The target was a bacterial BolA family transcriptional regulator.

Target sequence: MNPAVSSQIEQILSQSLQATLVQVEDESHRHAGHRGRQDPLSQGGHFNVQVVSPQFAAKPLLQRHRLVYTALDKLMGREIHALSIHAHTPEEWQQRSERD

Starting minibinder: QPPRSRWEIYVEPEPRFVFRFELRREGRLLATLPIEAPADASEAEQERVYSTIVEGRLTAEELAAFARARGFRARLRPQ

The two are predicted to dock like this:
């Protein structure tokens, strides 16, 4: 039984990045590229990912995103057509919550 | 309300800086911007170009010119 792609992304990021929080939203239905109209052979989806991990500490944006892309390598270009990534350290995440 | 456009990141698996960014407005694809770093691009230049695109402060044409001025291959492809 193959779990939903969003669940696979969550599992992989939690394990590979030792993430303390992973939230995945499948946004495939919002994009004008409905599979049959723009790319009928594409089966990949669009995902918005929020990930909190200590492995992002002291890393600039591209390095953080590359950790995510590398962890998801087996899904990229197949189940995943596009990602929007929000990558935070636990410290950054906590500071966001305390300002609410 | 004015239309809102932003870059969404679309990445093919690559060992180096090769990205295909898509500009969308309310889910509709307006343009794509494939970008490739030169082989000798420093990590700092890669970070600067990537973050500038993701921040979404420049127009698509400005982003393409910005990347090319730094030696990246970038060709804006409108929809």
């Amino acid at each position: 039984m193959n779990p939903a792609v969003s669940s696979q992304i969550e599992q992989i990021l939690s394990q590979s990045l030792q993430a303390t929080l992973v939230q995945v939203e499948d946004e495939s239905h919002r994009h004008a590229g409905h599979r049959g109209r723009q790319d009928p052979l594409s089966q990949g989806g669009h995902f918005n990912v929020q990930v909190v991990s200590p492995q992002f500490a002291a890393k600039p944006l591209l390095q953080r995103h590359r950790l995510v892309y590398t962890a998801l390598d087996k899904l990229m270009g197949r189940e995943i057509h596009a990602l929007s990534i929000h990558a935070h350290t636990p410290e950054e995440w906590q500071q966001r919550s305390e300002r609410d | 309300q004015p239309p809102r456009s932003r870059w969404e990141i679309y990445v093919e698996p690559e060992p180096r800086f090769v990205f295909r960014f898509e500009l969308r407005r309310e889910g509709r694809l307006l343009a794509t911007l494939p970008i490739e770093a030169p082989a000798d691009a420093s990590e700092a230049e890669q970070e600067r170009v990537y973050s500038t695109i993701v921040e979404g402060r420049l127009t698509a044409e400005e982003l393409a010119a910005f990347a090319r001025a730094r030696g990246f291959r970038a060709r804006l492809r409108p929809q």

All structures and binding effects below were computed rather than measured, so any of them may be mistaken.

The first candidate carried E22L, R28L and Y50A. The binder's Glu22 and Arg28 only grazed the target, while its helix residue Tyr50 lay against target Leu61, Leu62 and His65 and hydrogen-bonded to His65 and Tyr69. It ranked far worse, and the starting design stayed the parent, the design to mutate and beat. No reliable pose emerged, plausibly because alanine offered neither the ring nor the hydroxyl.

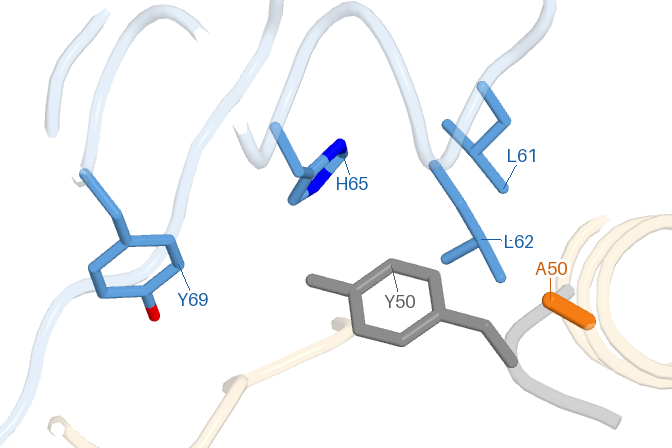
Y50A beside target Leu61, Leu62, His65 and Tyr69, with the old side chain gray, the new one orange and target residues blue. Throughout, dashed lines are the polar contacts of just the one model drawn; only those that persist from model to model count as bonds in the text.

Next came F17M, R24Y and E47Q. Phe17 had touched target Leu62, Arg24 had brushed target His46, and Glu47 had hydrogen-bonded to the target backbone at Leu61, Leu62 and Gln63. The modelled interaction got far weaker, with no trustworthy placement. Those three target residues begin a helix, where exposed backbone NH groups would likely prefer a carboxylate to a neutral amide.

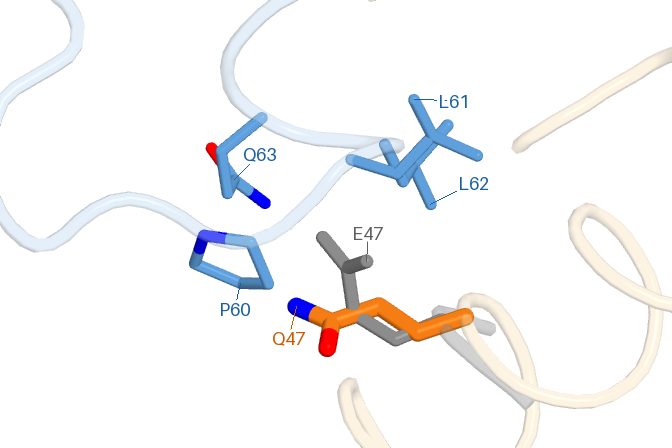
E47Q beside target Pro60 through Gln63.

Y10F, V11G and R28T changed a tyrosine resting on target His46 and Ala82, a valine against target Tyr69, and the peripheral Arg28. This candidate ranked worse. Phe10 met target Gly77 instead, and Gly11 lost the Tyr69 contact. Glycine favors strands poorly and may have loosened this one.

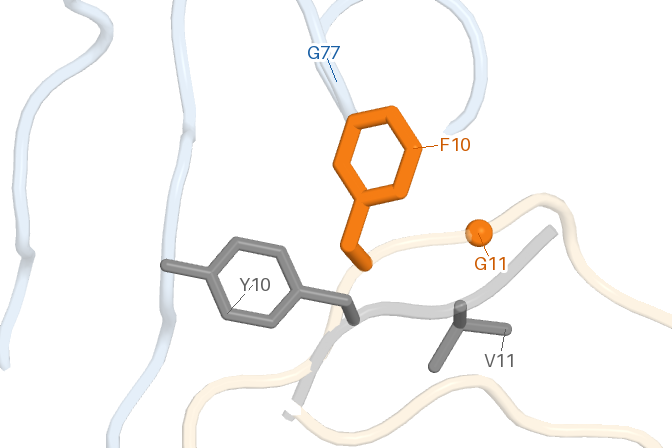
Y10F and V11G near target Gly77, with the parent overlaid on the new pose.

Another candidate combined E8Q and R24K, both at the fringe of target His46, with Y50V at the ring against target His65. It ranked far worse and could not be placed confidently. Valine was probably too short to stand in for tyrosine.

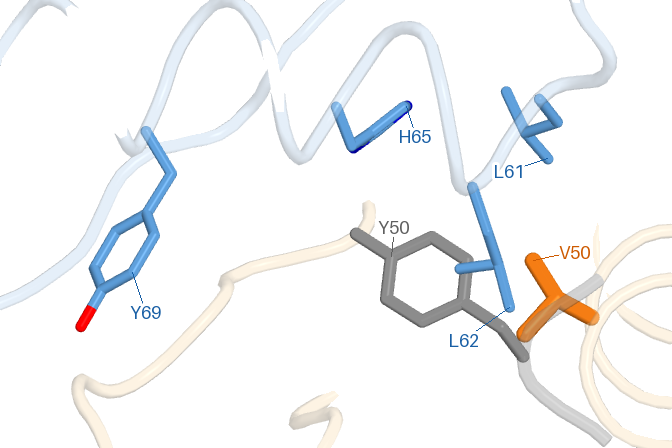
Y50V with target Leu61, Leu62, His65 and Tyr69.

E47Y and S51Y replaced the backbone-binding glutamate and a serine that skimmed target Leu61. The result was a far weaker modelled interaction with no dependable pose. Two bulky rings may have crowded the target helix's start while removing the charge that suited it.

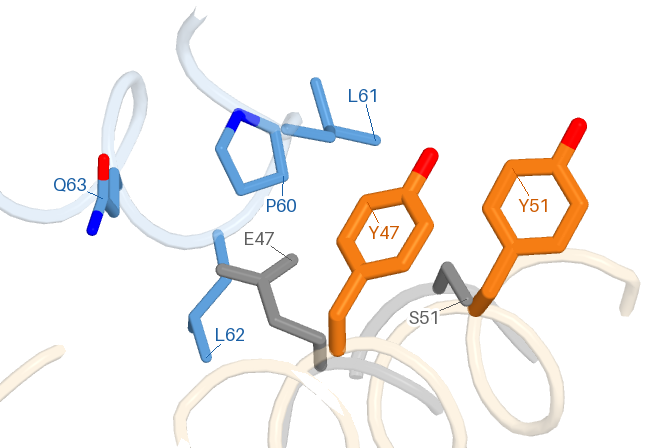
E47Y and S51Y by target Pro60 through Gln63.

P13L and R28L altered residues in faint contact with target Asp73 and Ala32, respectively. The pair ranked worse. The pose shifted and Leu13 reached target Tyr69, a gain that did not explain the decline.

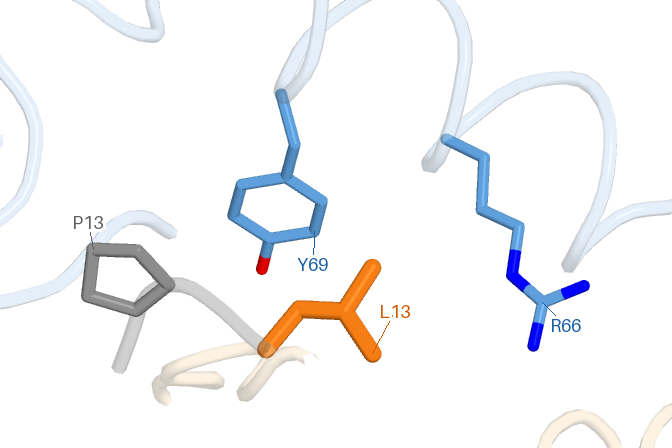
P13L near target Arg66 and Tyr69, with the parent overlaid on the new pose.

P13M changed the same lightly engaged proline, alongside E47L at the glutamate by target Pro60 and Leu62. The modelled interaction became far weaker, and the pose was uncertain. A likely cause was that leucine's side chain cannot accept hydrogen bonds.

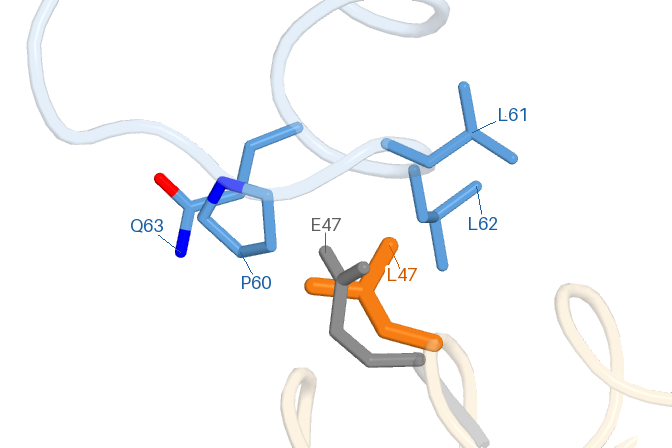
E47L beside target Pro60 through Gln63, with the candidate overlaid on the parent's pose.

Y10F and P13M then returned with E12R. Tyr10 had rested on target His46 and Ala82, while Glu12 and Pro13 scarcely reached target Gly77 and Asp73. This combination ranked better and became the parent. In a shifted pose, Phe10 nestled among target Glu27, His31, His46, Phe47, Ala82, Leu83 and Ser84, and Met13 lay on target Arg66 and Tyr69. Arg12 made only light contact. The binder's first strand gained backbone hydrogen bonds to target Ser84 and Tyr69, and its Glu8 paired with target Arg30, although its Phe17 left target Leu62. Shedding the hydroxyl may have let the ring settle deeper, but Y10F and P13M had each appeared in losing candidates, so context mattered.

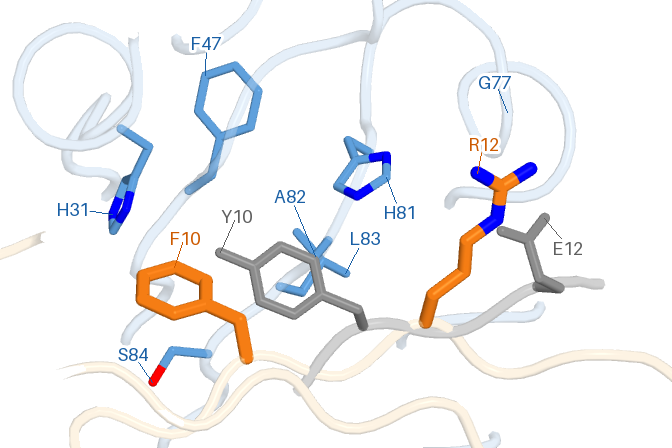
Y10F and E12R among target His31, Phe47 and His81 through Ser84, with the previous parent overlaid on the new pose.

R24F and T32I followed. Arg24 now hydrogen-bonded to target His31 and His46, whereas Thr32 had no consistent contact. The modelled interaction got stronger, and both mutations were kept. Phe24 lay against both histidines, Ile32 stayed off the interface, and Met13 also reached target His65. An aromatic face probably suited the histidine rings, though an indirect effect of the strand-favoring isoleucine was also possible.

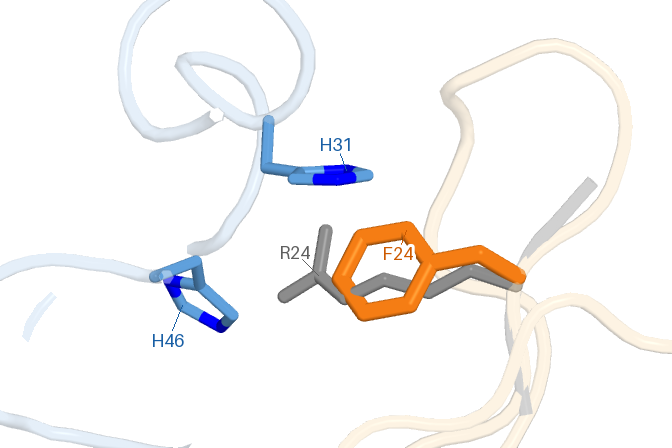
R24F with target His31 and His46.

Q46L and E47D changed the binder residues that hydrogen-bonded to target Arg66 and to the Leu61 and Leu62 backbone, respectively. The ranking hardly moved, so the parent stayed. Leu46 lost its hydrogen bond, but Asp47 kept the backbone bonds, suggesting that the carboxylate mattered more than side-chain length.

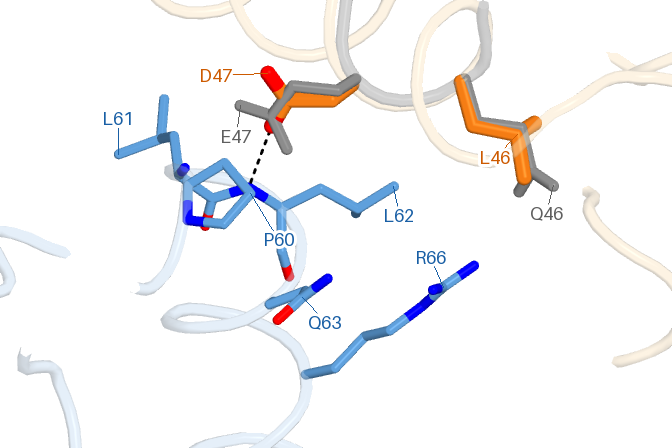
E47D and Q46L near target Pro60 through Gln63 and Arg66.

F19Q removed a ring from target Leu62, and E22L removed hydrogen bonds to target His34, His46 and His81. The modelled interaction was about as strong as before, and neither was kept. Gln19 only grazed Leu62, while Leu22 found target Leu41, which may have offset the losses.

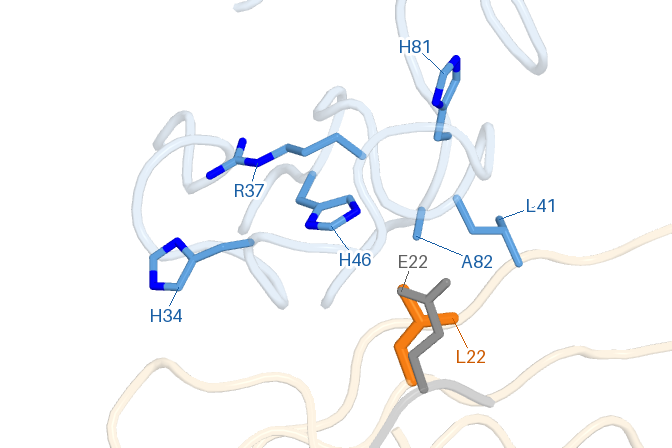
E22L among target His34, Leu41, His46 and His81.

R12I, Y50I and V54M came together. Arg12 had hydrogen-bonded to target Leu41 and His81, Tyr50 had held target His65, and Val54 had touched target Leu61. The candidate ranked far worse and lacked a credible pose. That fitted the earlier losses of the ring at position 50, though the other mutations could have contributed.

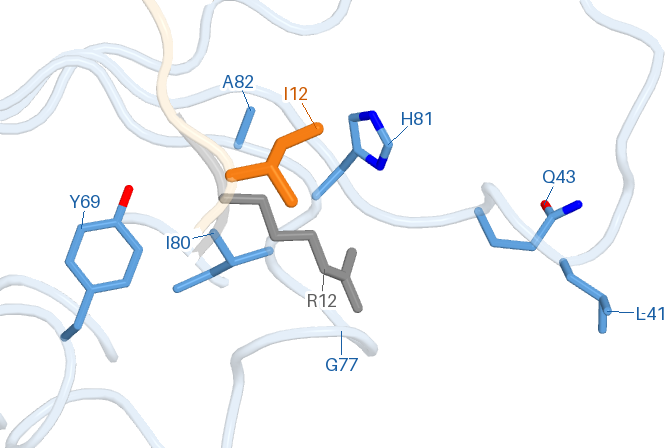
R12I near target Leu41, Tyr69 and His81.

E8Y, F10L and Y50F replaced the glutamate near target Glu27 and Arg30, the well-surrounded Phe10, and the tyrosine bonded to target His65. A far weaker modelled interaction followed. The pose shifted, with Tyr8 taking over much of Phe10's site and Leu10 moving to target His81. Backbone pairing with target Leu83 slipped from binder Val11 to Ile9, and Phe50 kept its packing without the hydrogen bond. Either the slip or the missing hydroxyl could have been costly.

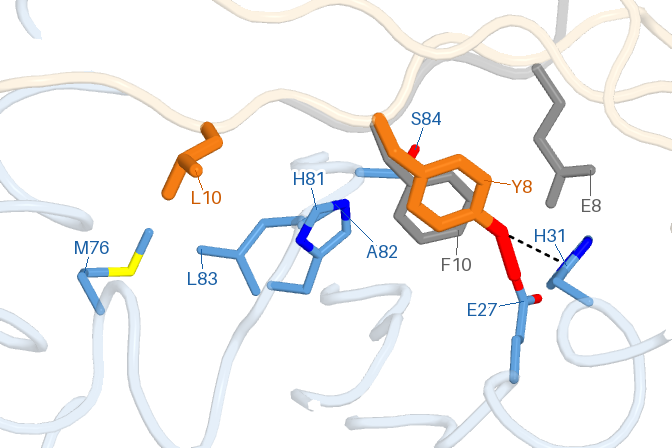
F10L and E8Y near target Glu27, His31 and His81 through Ser84, with the parent overlaid on the new pose.

R16G and F17N changed two loop residues with no lasting target contact, while E47D shortened the acid bonded to target Leu61 and Leu62. This set ranked better and became the parent. Asp47 preserved those bonds, Asn17 brushed target Arg66, and Gly16 made no stable contact. The contacts did not explain the gain, although glycine and asparagine suit tight turns and may have relaxed the loop.

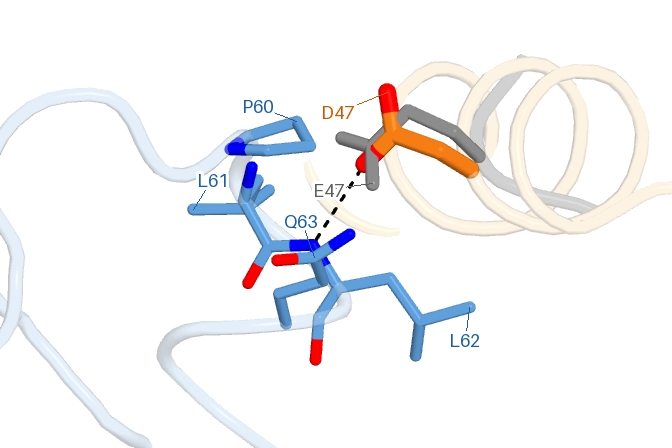
E47D beside target Pro60 through Gln63.

V11F, R12G and Q79Y altered the valine paired with target Leu83, the arginine bonded to target His81, and the binder's free end. The modelled interaction got far weaker. Phe11 kept the backbone bonds and leaned on target Tyr69, but Gly12 lost His81 and Met13 left target His65 and Arg66. Extra bulk beside a flexible glycine may have distorted the strand.

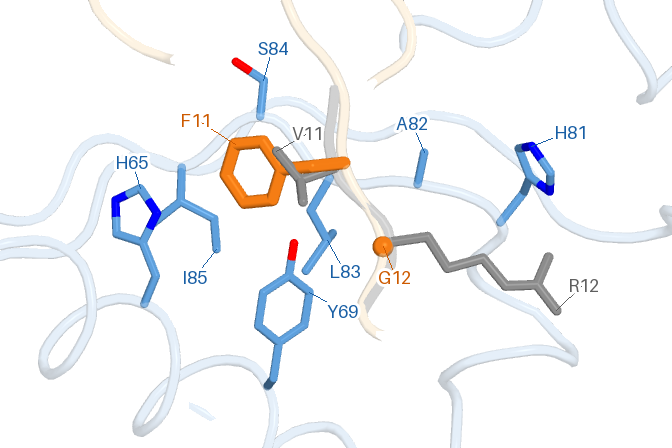
V11F and R12G near target His65, Tyr69, His81 and Leu83.

E8Y and F10L reappeared with R28K. Glu8 had sat near the like-charged target Glu27, Phe10 had filled its broad site, and Arg28 was off the interface. This candidate ranked worse. Tyr8 hydrogen-bonded to target Glu27 and Asn48, but Leu10 no longer reached target Glu27, His31 or Phe47, and Phe24 lost target His46. Leucine seemingly filled the site less well.

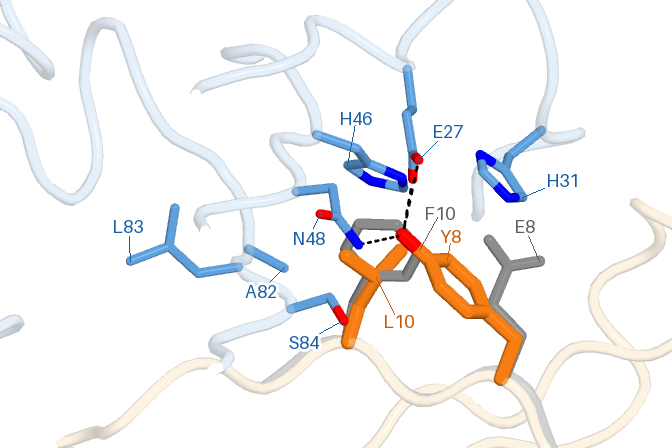
F10L and E8Y among target Glu27, His31, His46, Asn48 and Ser84.

F10V, M13T and E22H changed that same ring, the methionine across target His65, Arg66 and Tyr69, and the glutamate bonded to target His46 and His81. Together they ranked far worse. Val10 retained only target Ala82, and neither Thr13 nor His22 held a contact. The shorter side chains at 10 and 13 probably lacked the reach.

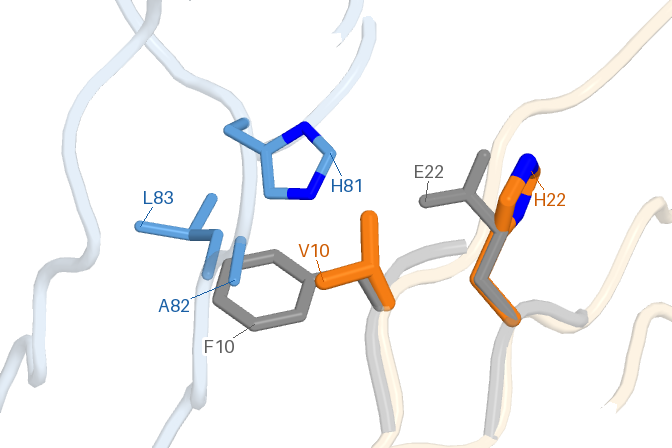
F10V and E22H by target His81, Ala82 and Leu83, with the parent overlaid on the new pose.

On the binder's second strand, F19M, E22L and F24M replaced the ring on target Leu62, the acid bonded to target His46 and His81, and the ring on target His31 and His46. The modelled interaction weakened. Met19 and Leu22 made only glancing contacts, and Met24 kept just His31. Unlike before, Leu22 did not pick up target Leu41, so the losses may have gone uncompensated.

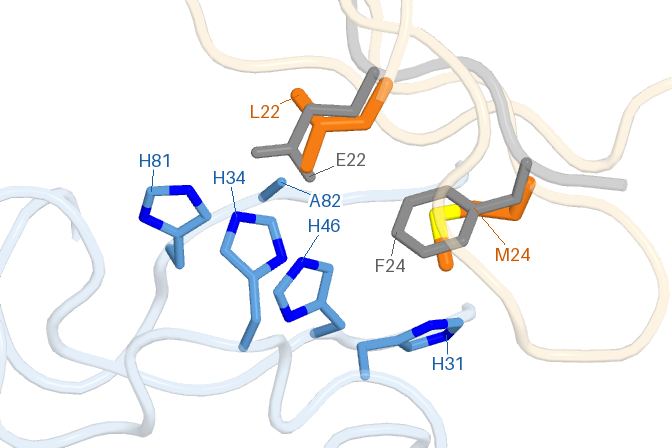
E22L and F24M near target His31, His34, His46 and His81.

E8S, F19G and E22T trimmed the acid near target Glu27, the ring on target Leu62 and the histidine-binding glutamate. The candidate ranked far worse. None of the new residues held a contact, and binder Ser51 and Val54 came off target Leu61. Lost contacts and a glycine within the strand likely outweighed any relief from charge repulsion.

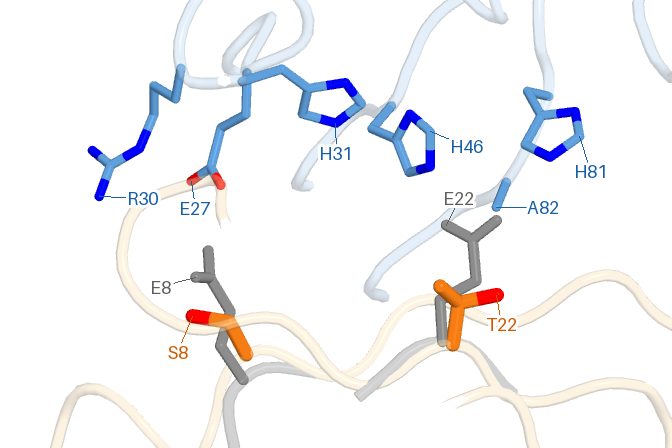
E22T and E8S near target Glu27, Arg30, His46 and His81.

The best design overall carried Y10F, E12R, P13M, R16G, F17N, R24F, T32I and E47D. It ranked far better than the start and had a confidently predicted interface.

Final sequence: QPPRSRWEIFVRMEPGNVFRFELFREGRLLAILPIEAPADASEAEQDRVYSTIVEGRLTAEELAAFARARGFRARLRPQ

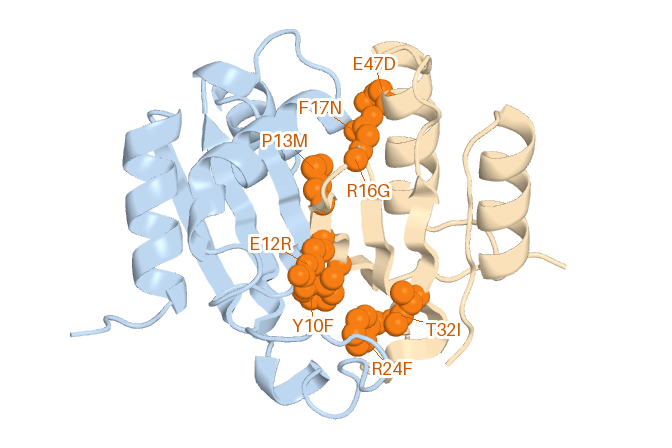
The final complex, with the target pale blue, the binder pale orange and side chains that differ from the start as orange spheres.

The predictions favored a binder that gripped this target with both a helix and a sheet. On the helix, that meant Asp or Glu at binder position 47 to cap the target backbone at Leu61 and Leu62, and Tyr50 to cover those leucines and hydrogen-bond to target His65. On the sheet, it meant Val11 paired with target Leu83, Phe10 filling the site around target His46 and Ala82, and a long, flexible Met13 across target Arg66 and Tyr69. The best design also set Phe24 against the target's histidines, bonded Arg12 and Glu22 to target His81, and used turn-friendly residues at 16 and 17. Binder Phe19, Glu22 and Gln46 were each replaceable in one combination.

Because mutations always came in groups, individual assignments remained inferences. The predictions consistently disfavored candidates that removed the acid at 47, replaced Tyr50, swapped the ring at 10 for a smaller aliphatic side chain, or put glycine into the contacting strands.